Engineer: The target is a 4Fe-4S dicluster domain protein from the Terrabacteria group.

Target sequence: MAKFLVKFNVDKCKGCELCVSVCPKNILAISTTEVNAKGYHPASITDMDSCIGCASCATICPDCVISIYAE

Starting antibody Fv: VH: EVQLVQSGAEVKKPGDSLKISCKGSGYTSTNVFIGWVRQKPGKGLEWMGIIFVNAGAKRYSPSSLGQVSISVDKSISTAYLQWSSLKASDTAMYYCARLKVSISGYPLSDYYDYWGQGTLVTVSS VL: QSVLTQPPSVSAAPGQKVTISCSGSNSNIGKDYVSWYQQLPETAPKLLIYENNKRPSGIPDRFSGSKSGTSATLGITGLQTGDEADYYCGTFDKSSAEYVFGTGTKVTVL

Predicted structure:
Amino acid sequence: MAKFLVKFNVDKCKGCELCVSVCPKNILAISTTEVNAKGYHPASITDMDSCIGCASCATICPDCVISIYAE
Amino acid sequence: EVQLVQSGAEVKKPGDSLKISCKGSGYTSTNVFIGWVRQKPGKGLEWMGIIFVNAGAKRYSPSSLGQVSISVDKSISTAYLQWSSLKASDTAMYYCARLKVSISGYPLSDYYDYWGQGTLVTVSS
Amino acid sequence: QSVLTQPPSVSAAPGQKVTISCSGSNSNIGKDYVSWYQQLPETAPKLLIYENNKRPSGIPDRFSGSKSGTSATLGITGLQTGDEADYYCGTFDKSSAEYVFGTGTKVTVL
């Protein structure tokens, strides 16, 4: 059973929502409560266990915010 | 079998508009990235950008941003590259290619596994 | 755009070995997998090597790839006239968030 860990470098995120738009599981969202050091609401994952490891979010991110690990 | 079939060669003048196409077949998912690659006469390959076919999310190289538009029609699995006003320096072969991404460990693996045949765009005064 | 540097050309007789270097940086080859593309005369590029050293189905084992530090190398053994082509390395560059190709190497079979 493959498990994936998605990590965000939140201080690089500008909240552009591109990663949200490409997730086939619809498990990414912009945080409504967290504000990073630059004043943006960063991307977050709402259901880690549903990630299928497609890496579309990491692929589209213009700020290289997202890292994905298998296991 | 996966294929990317591009629209035919174009001969244009500076100032003309143009939209070229890249139709994918041999796969059914719209969760696919298509990249555009330019090759000017006698020169190497230059990455222009990518688009996610399902949602139209896109990203451009710095040299392409503001110079060209990438778009999709997911209902027919077709990506487009479009100019509002061609320049002579836009003369090139334009390829589309399917991006393959895999998590075979850290780091991610990005590569272009299938390529279209190319569309030659000639812009002459 | 970031640049991966390759020699402009290499040549050898049929049956010989050539190697093609691809020099990058810590933001690209140093962090990400390298692929190689073959472009035969007047044709589209074709994937030759992916994930540094893997061959897609149909690519003979006389094509090999390796990576060390911020550089990658393509090897071609048993050189044939049909190998006369331009060869490009490619990888993702994390500093600019773009995919980058090498400058290209023309292989000439003598």

Analyst: Every structure here, and every verdict on whether an edit helps, harms or maintains binding, is computed rather than measured.

Engineer: Numbering sequentially along each chain, the first round is H:D110G, in heavy-chain loop CDR-H3. What happens?

Analyst: H:Asp110 only grazes target Thr59. Glycine brings a large predicted loss, and the edit is dropped. The variant has no reliable pose, so its contacts are unknown. Glycine may make the loop too flexible.

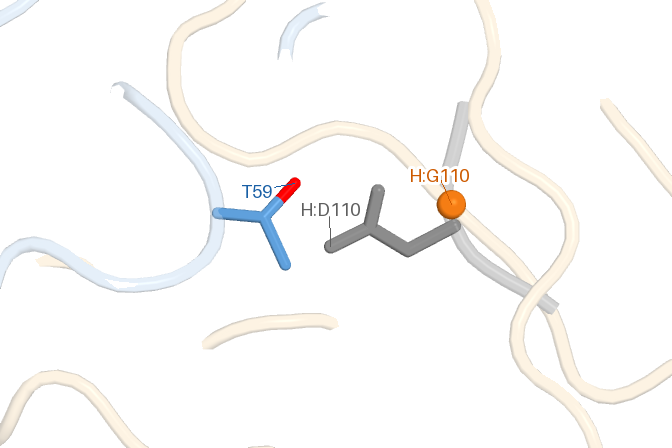
H:D110G near target Thr59, with the old side chain in gray, the new residue in orange and the target in blue. Each close-up shows one of several predicted models, with close polar atoms joined by dashes; the text counts only contacts that most of the models share.

Engineer: What about L:Y99W, in light-chain loop CDR-L3?

Analyst: L:Tyr99 has no consistent contact with the target. The variant ranks about the same, so the starting design remains the current lead. Tryptophan finds no lasting partner either, and a new contact between H:Phe52 and target Ser56 brings no evident benefit.

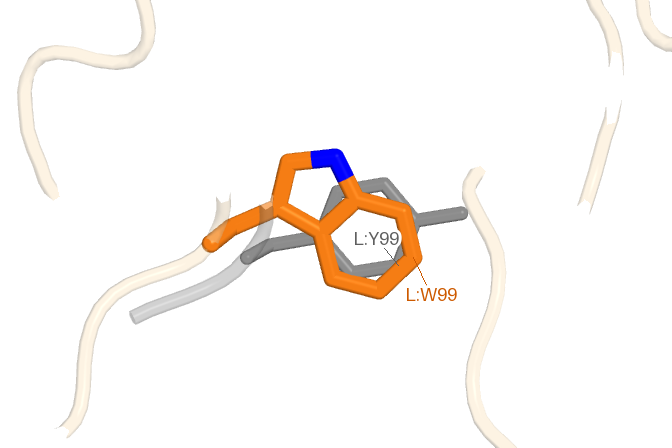
L:Y99W, with no target residue close enough to draw.

Engineer: Suppose L:Y99W is paired with H:G105P in CDR-H3.

Analyst: Neither original residue steadily touches the target. The pair is predicted to stabilize the complex, and both edits enter the current lead. The new residues also lack steady contacts, but H:Phe52 gains target Ser56 and H:Ile103 gains target Ala70. Since tryptophan alone is neutral, proline probably makes the difference, by itself or together with it, perhaps by stiffening the loop.

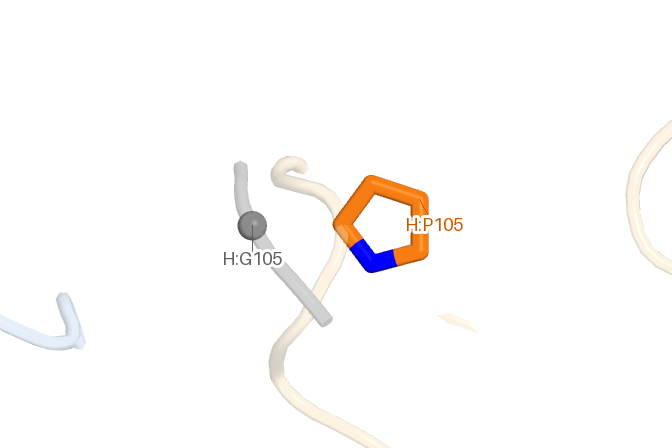
H:G105P, with no target residue within drawing range.

Engineer: How does the charge reversal L:D32R fare?

Analyst: L:Asp32, in CDR-L1, has no regular target partner. The modelled interaction gets stronger, and the edit is kept. Arginine has no such partner either, so contacts don't explain the gain. A longer-range electrostatic effect is one possibility.

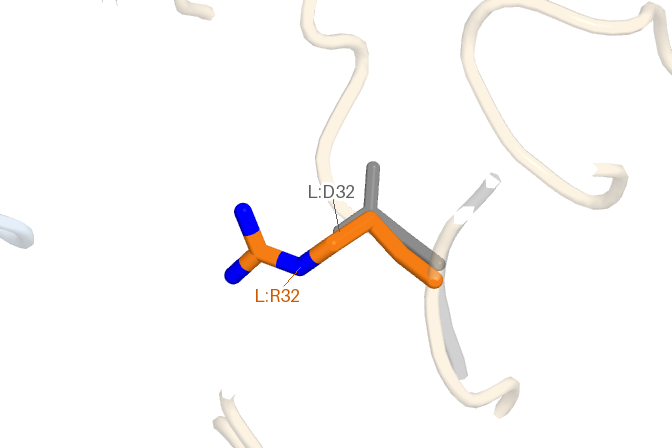
L:D32R, with no target residue near enough to show.

Engineer: And H:D110G on this background?

Analyst: Here H:Asp110 makes no persistent target contact. The variant ranks far worse, so aspartate stays. Glycine makes none either, although H:Val101, H:Ile103 and H:Leu108 now meet target Thr59, Gly53 and Ala58, respectively. Those additions don't account for the loss. Aspartate may support a loop shape that glycine cannot hold.

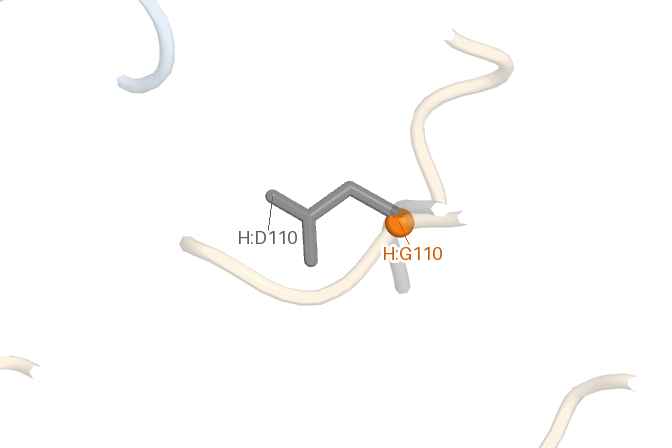
H:D110G, with no target residue in drawing range.

Engineer: The next round combines H:Y106L and L:F92D. What do they replace?

Analyst: H:Tyr106 in CDR-H3 rests against target Tyr69, on a strand, and L:Phe92 in CDR-L3 covers target Cys64, in a loop. The pair is predicted to destabilize the complex greatly and is discarded. No trustworthy pose emerges. Putting a charge where a ring covers cysteine could be costly, but this round cannot separate the edits.

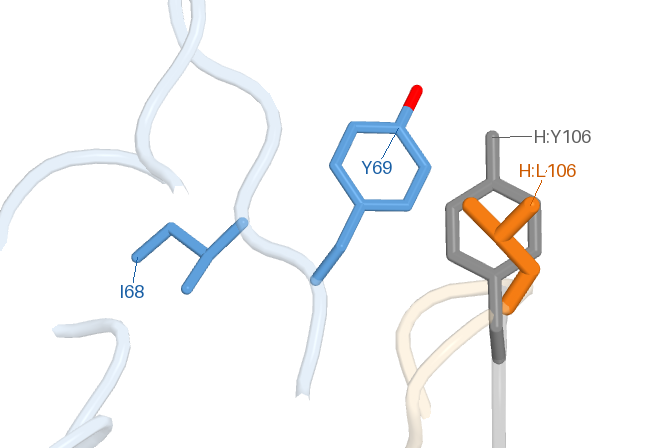
H:Y106L laid onto the earlier design's pose, beside target Ile68 and Tyr69.

Engineer: What does L:K54Q do in CDR-L2?

Analyst: L:Lys54 doesn't consistently reach the target. The ranking is essentially unchanged, and the edit is not adopted. Glutamine also lacks a steady contact, while H:Ile103 picks up target Gly53. This charge alone seems to matter little.

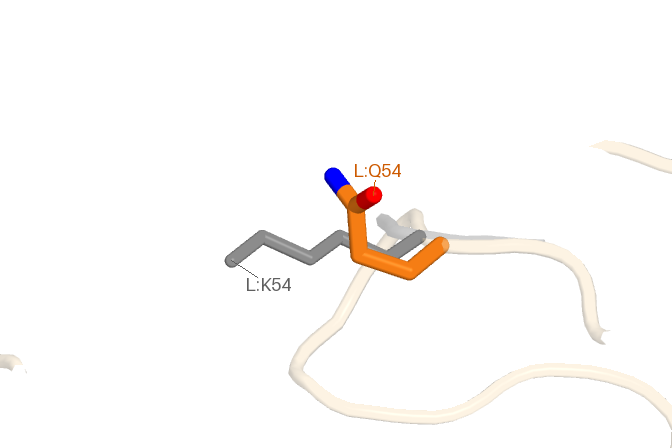
L:K54Q, with no target residue close enough to appear.

Engineer: How about H:Y106F with L:A97G?

Analyst: H:Tyr106 lies against target Tyr69, and L:Ala97, in CDR-L3, against target Pro62. The result is a predicted loss, so neither edit is kept. Phenylalanine preserves the Tyr69 contact, but glycine only brushes Pro62, and L:Lys94 gains target Cys64. Losing alanine's methyl group may weaken the packing or loosen the loop, though the missing tyrosine hydroxyl could also contribute.

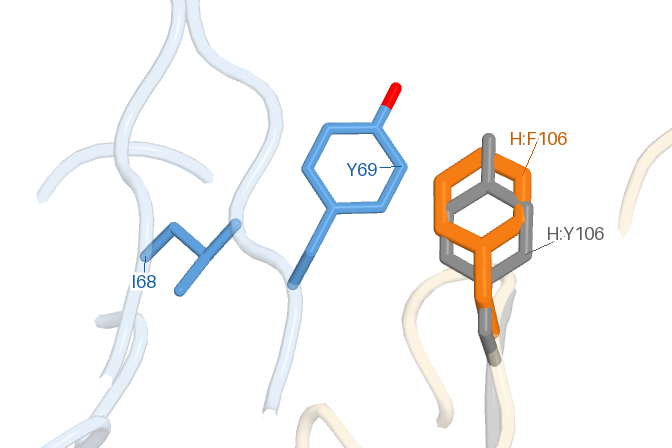
H:Y106F beside target Ile68 and Tyr69.

Engineer: What comes of H:F52S together with H:I103R?

Analyst: H:Phe52 in CDR-H2 contacts target Val22 and Ser56, both in helices. H:Ile103 in CDR-H3 nestles among target strand residues Phe4, Ile68 and Ala70. The modelled interaction gets much weaker, and the current lead stands.

Serine scarcely reaches Val22, and arginine trades the strand contacts for target Gly53. Elsewhere, H:Ala55 shifts from target Ser21 to Val22, H:Asn31 meets target Cys54, and H:Leu108 meets target Ala58. Both edits put polar groups at largely nonpolar sites, so either could be responsible.

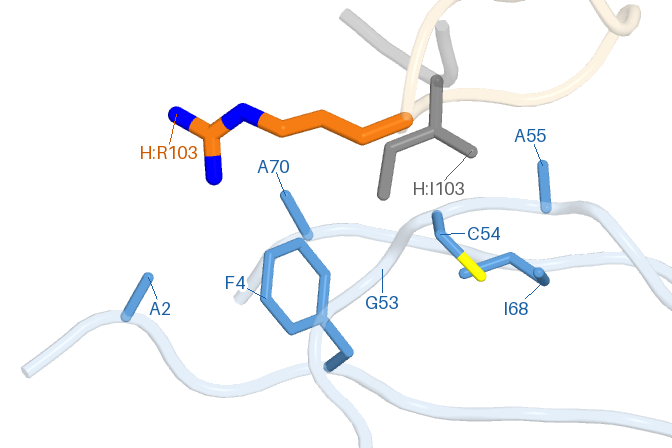
H:I103R among target Ala2, Phe4, Gly53, Cys54, Ala55, Ile68 and Ala70.

Engineer: What about H:R59S in CDR-H2?

Analyst: H:Arg59 hydrogen-bonds to the backbone of target Thr59 and Ile60 and lies along target Ile60 and Pro62. Serine ranks far worse and is rejected. It keeps only a glancing touch on Ile60, while H:Ile103 gains target Gly53. Serine is probably too short to replace arginine, which can donate hydrogen bonds to backbone carbonyls while its long stem packs against nonpolar neighbours.

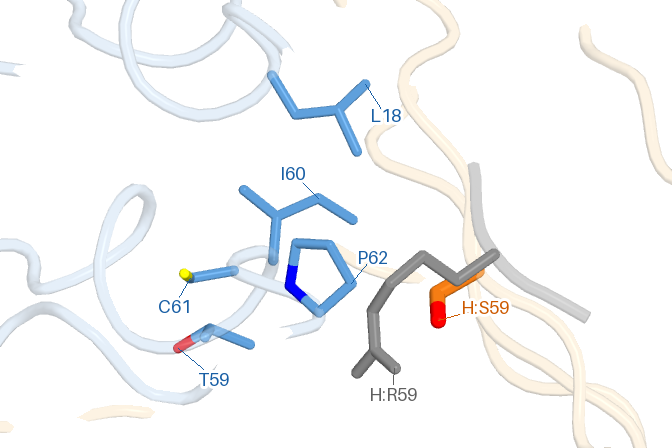
H:R59S with target Leu18, Thr59, Ile60, Cys61 and Pro62.

Engineer: And if H:Y112F in CDR-H3 accompanies L:K54Q?

Analyst: Neither H:Tyr112 nor L:Lys54 has a stable target contact. The pair ranks better, and both edits join the current lead. The replacements have none either, but H:Ile50 now meets target Ile60, L:Trp99 reaches target Thr59, and H:Ile103 exchanges target Ala70 for Gly53. Because L:K54Q alone is neutral, removing the tyrosine hydroxyl likely matters, possibly in concert with it. Neighbouring side chains may settle more closely against the target helix.

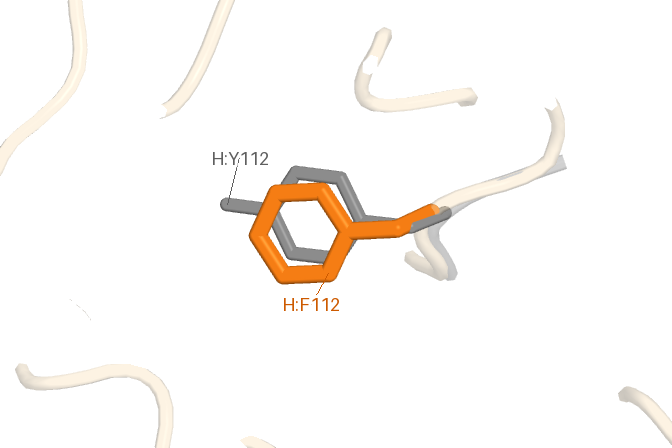
H:Y112F, with no target residue near enough to draw.

Engineer: What is the effect of H:K58M in CDR-H2?

Analyst: H:Lys58 skims target Leu18 and Ile60. The modelled interaction holds about level, so lysine stays. Methionine touches the same residues just as lightly, probably too lightly for its hydrophobic side chain to pay off.

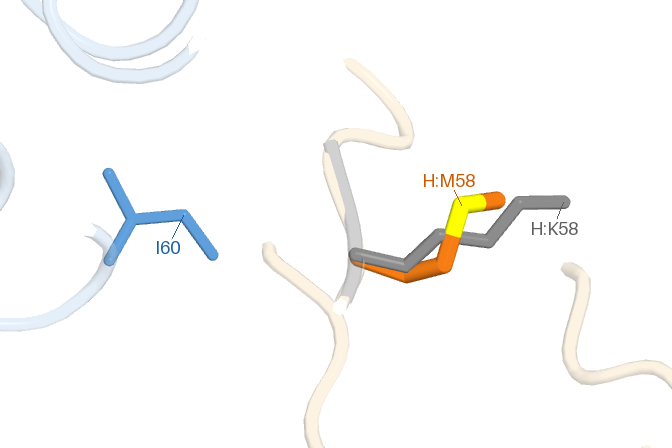
H:K58M near target Ile60.

Engineer: How does H:F33L fare in CDR-H1?

Analyst: H:Phe33 spans Ser56, Thr59 and Ile60 on the target helix. The predicted loss is large, and phenylalanine is retained. Leucine holds only Thr59, and the surroundings rearrange. H:Ile50 loses target Ile60 as H:Phe52 gains it, H:Ala55 moves from target Ser21 to Val22, and H:Asn31 hydrogen-bonds to target Ser56. The broad, flat ring apparently covers this helix face in a way that a smaller, branched side chain cannot.

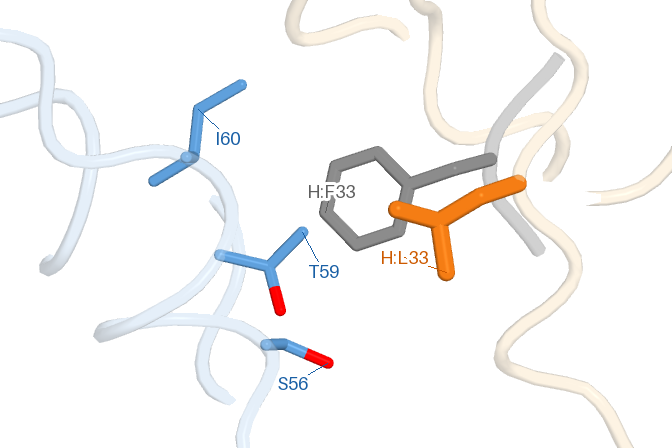
H:F33L beside target Ser56, Thr59 and Ile60.

Engineer: What happens with H:Y106R plus L:A97Q?

Analyst: H:Tyr106 contacts target Tyr69, and L:Ala97 contacts target Pro62. These edits are predicted to destabilize the complex severely, and both are dropped. Arginine still lies against Tyr69, while glutamine hydrogen-bonds to the backbone of target Cys61 and meets target Cys64. However, L:Phe92 loses Cys64, H:Ile50 loses target Ile60, and H:Arg59 loses its hydrogen bond to target Thr59. The larger glutamine may displace useful contacts to make its own, although arginine's share is not isolated.

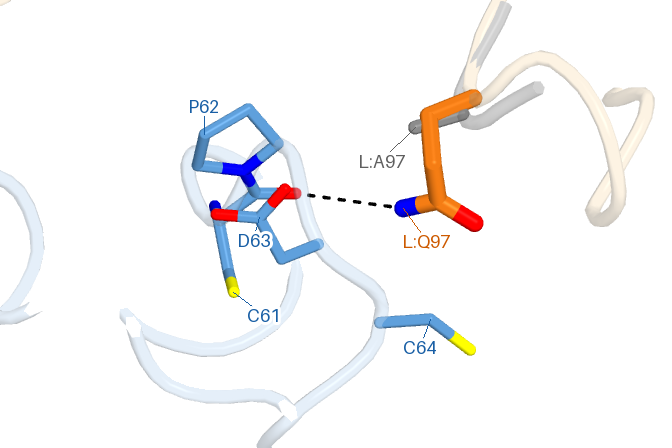
L:A97Q with target Cys61, Pro62, Asp63 and Cys64.

Engineer: And H:Y106G by itself?

Analyst: This removes the ring that rests on target Tyr69. The variant ranks about the same, and the current lead keeps tyrosine. Glycine has no lasting target contact, so that packing appears dispensable. This suggests that the losses in the paired rounds owe more to L:F92D, L:A97G and L:A97Q, though none is tested alone, and other side chains at H:106 could carry their own costs.

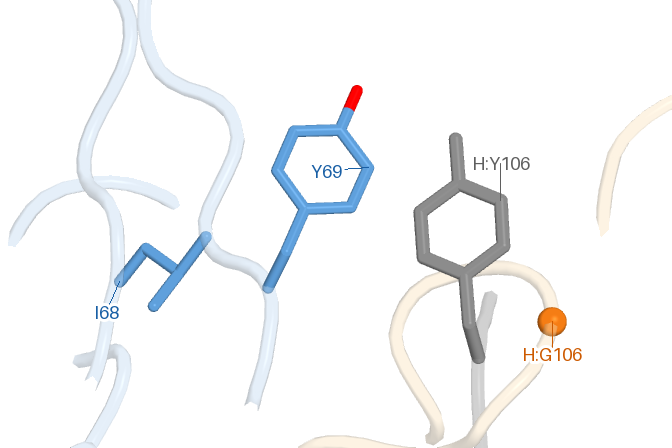
H:Y106G beside target Ile68 and Tyr69.

Engineer: Which design is best overall?

Analyst: The one carrying H:G105P, H:Y112F, L:D32R, L:K54Q and L:Y99W. It ranks far better than the start, and its interface is predicted with confidence.

Final sequence: VH: EVQLVQSGAEVKKPGDSLKISCKGSGYTSTNVFIGWVRQKPGKGLEWMGIIFVNAGAKRYSPSSLGQVSISVDKSISTAYLQWSSLKASDTAMYYCARLKVSISPYPLSDYFDYWGQGTLVTVSS VL: QSVLTQPPSVSAAPGQKVTISCSGSNSNIGKRYVSWYQQLPETAPKLLIYENNQRPSGIPDRFSGSKSGTSATLGITGLQTGDEADYYCGTFDKSSAEWVFGTGTKVTVL

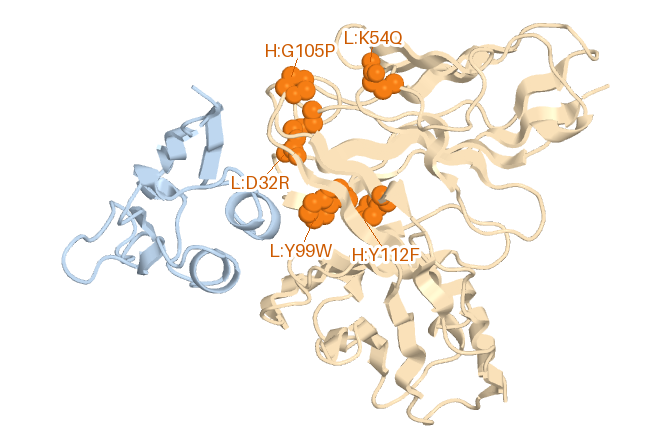
The whole final complex, with the target pale blue, the binder pale orange and side chains that differ from the start as orange spheres.

Engineer: So what does this target want from a binder?

Analyst: The predictions favor a broad aromatic ring at H:33 over target Ser56, Thr59 and Ile60, and arginine at H:59 reaching the backbone of that helix. Paired edits suggest, less firmly, an aromatic at H:52 against target Val22, a branched hydrophobic residue at H:103 against target Phe4 and Ile68, phenylalanine at L:92 on target Cys64, and a small alanine at L:97 on target Pro62.

The predicted gains come from positions with little direct contact: H:Pro105 with L:Trp99, L:Arg32, and H:Phe112 with L:Gln54. Methionine at H:58 and glycine at H:106 are tolerated. The predictions argue against glycine at H:110, shrinking H:Phe33 or H:Arg59, and, more tentatively, putting polar side chains at the main nonpolar contacts.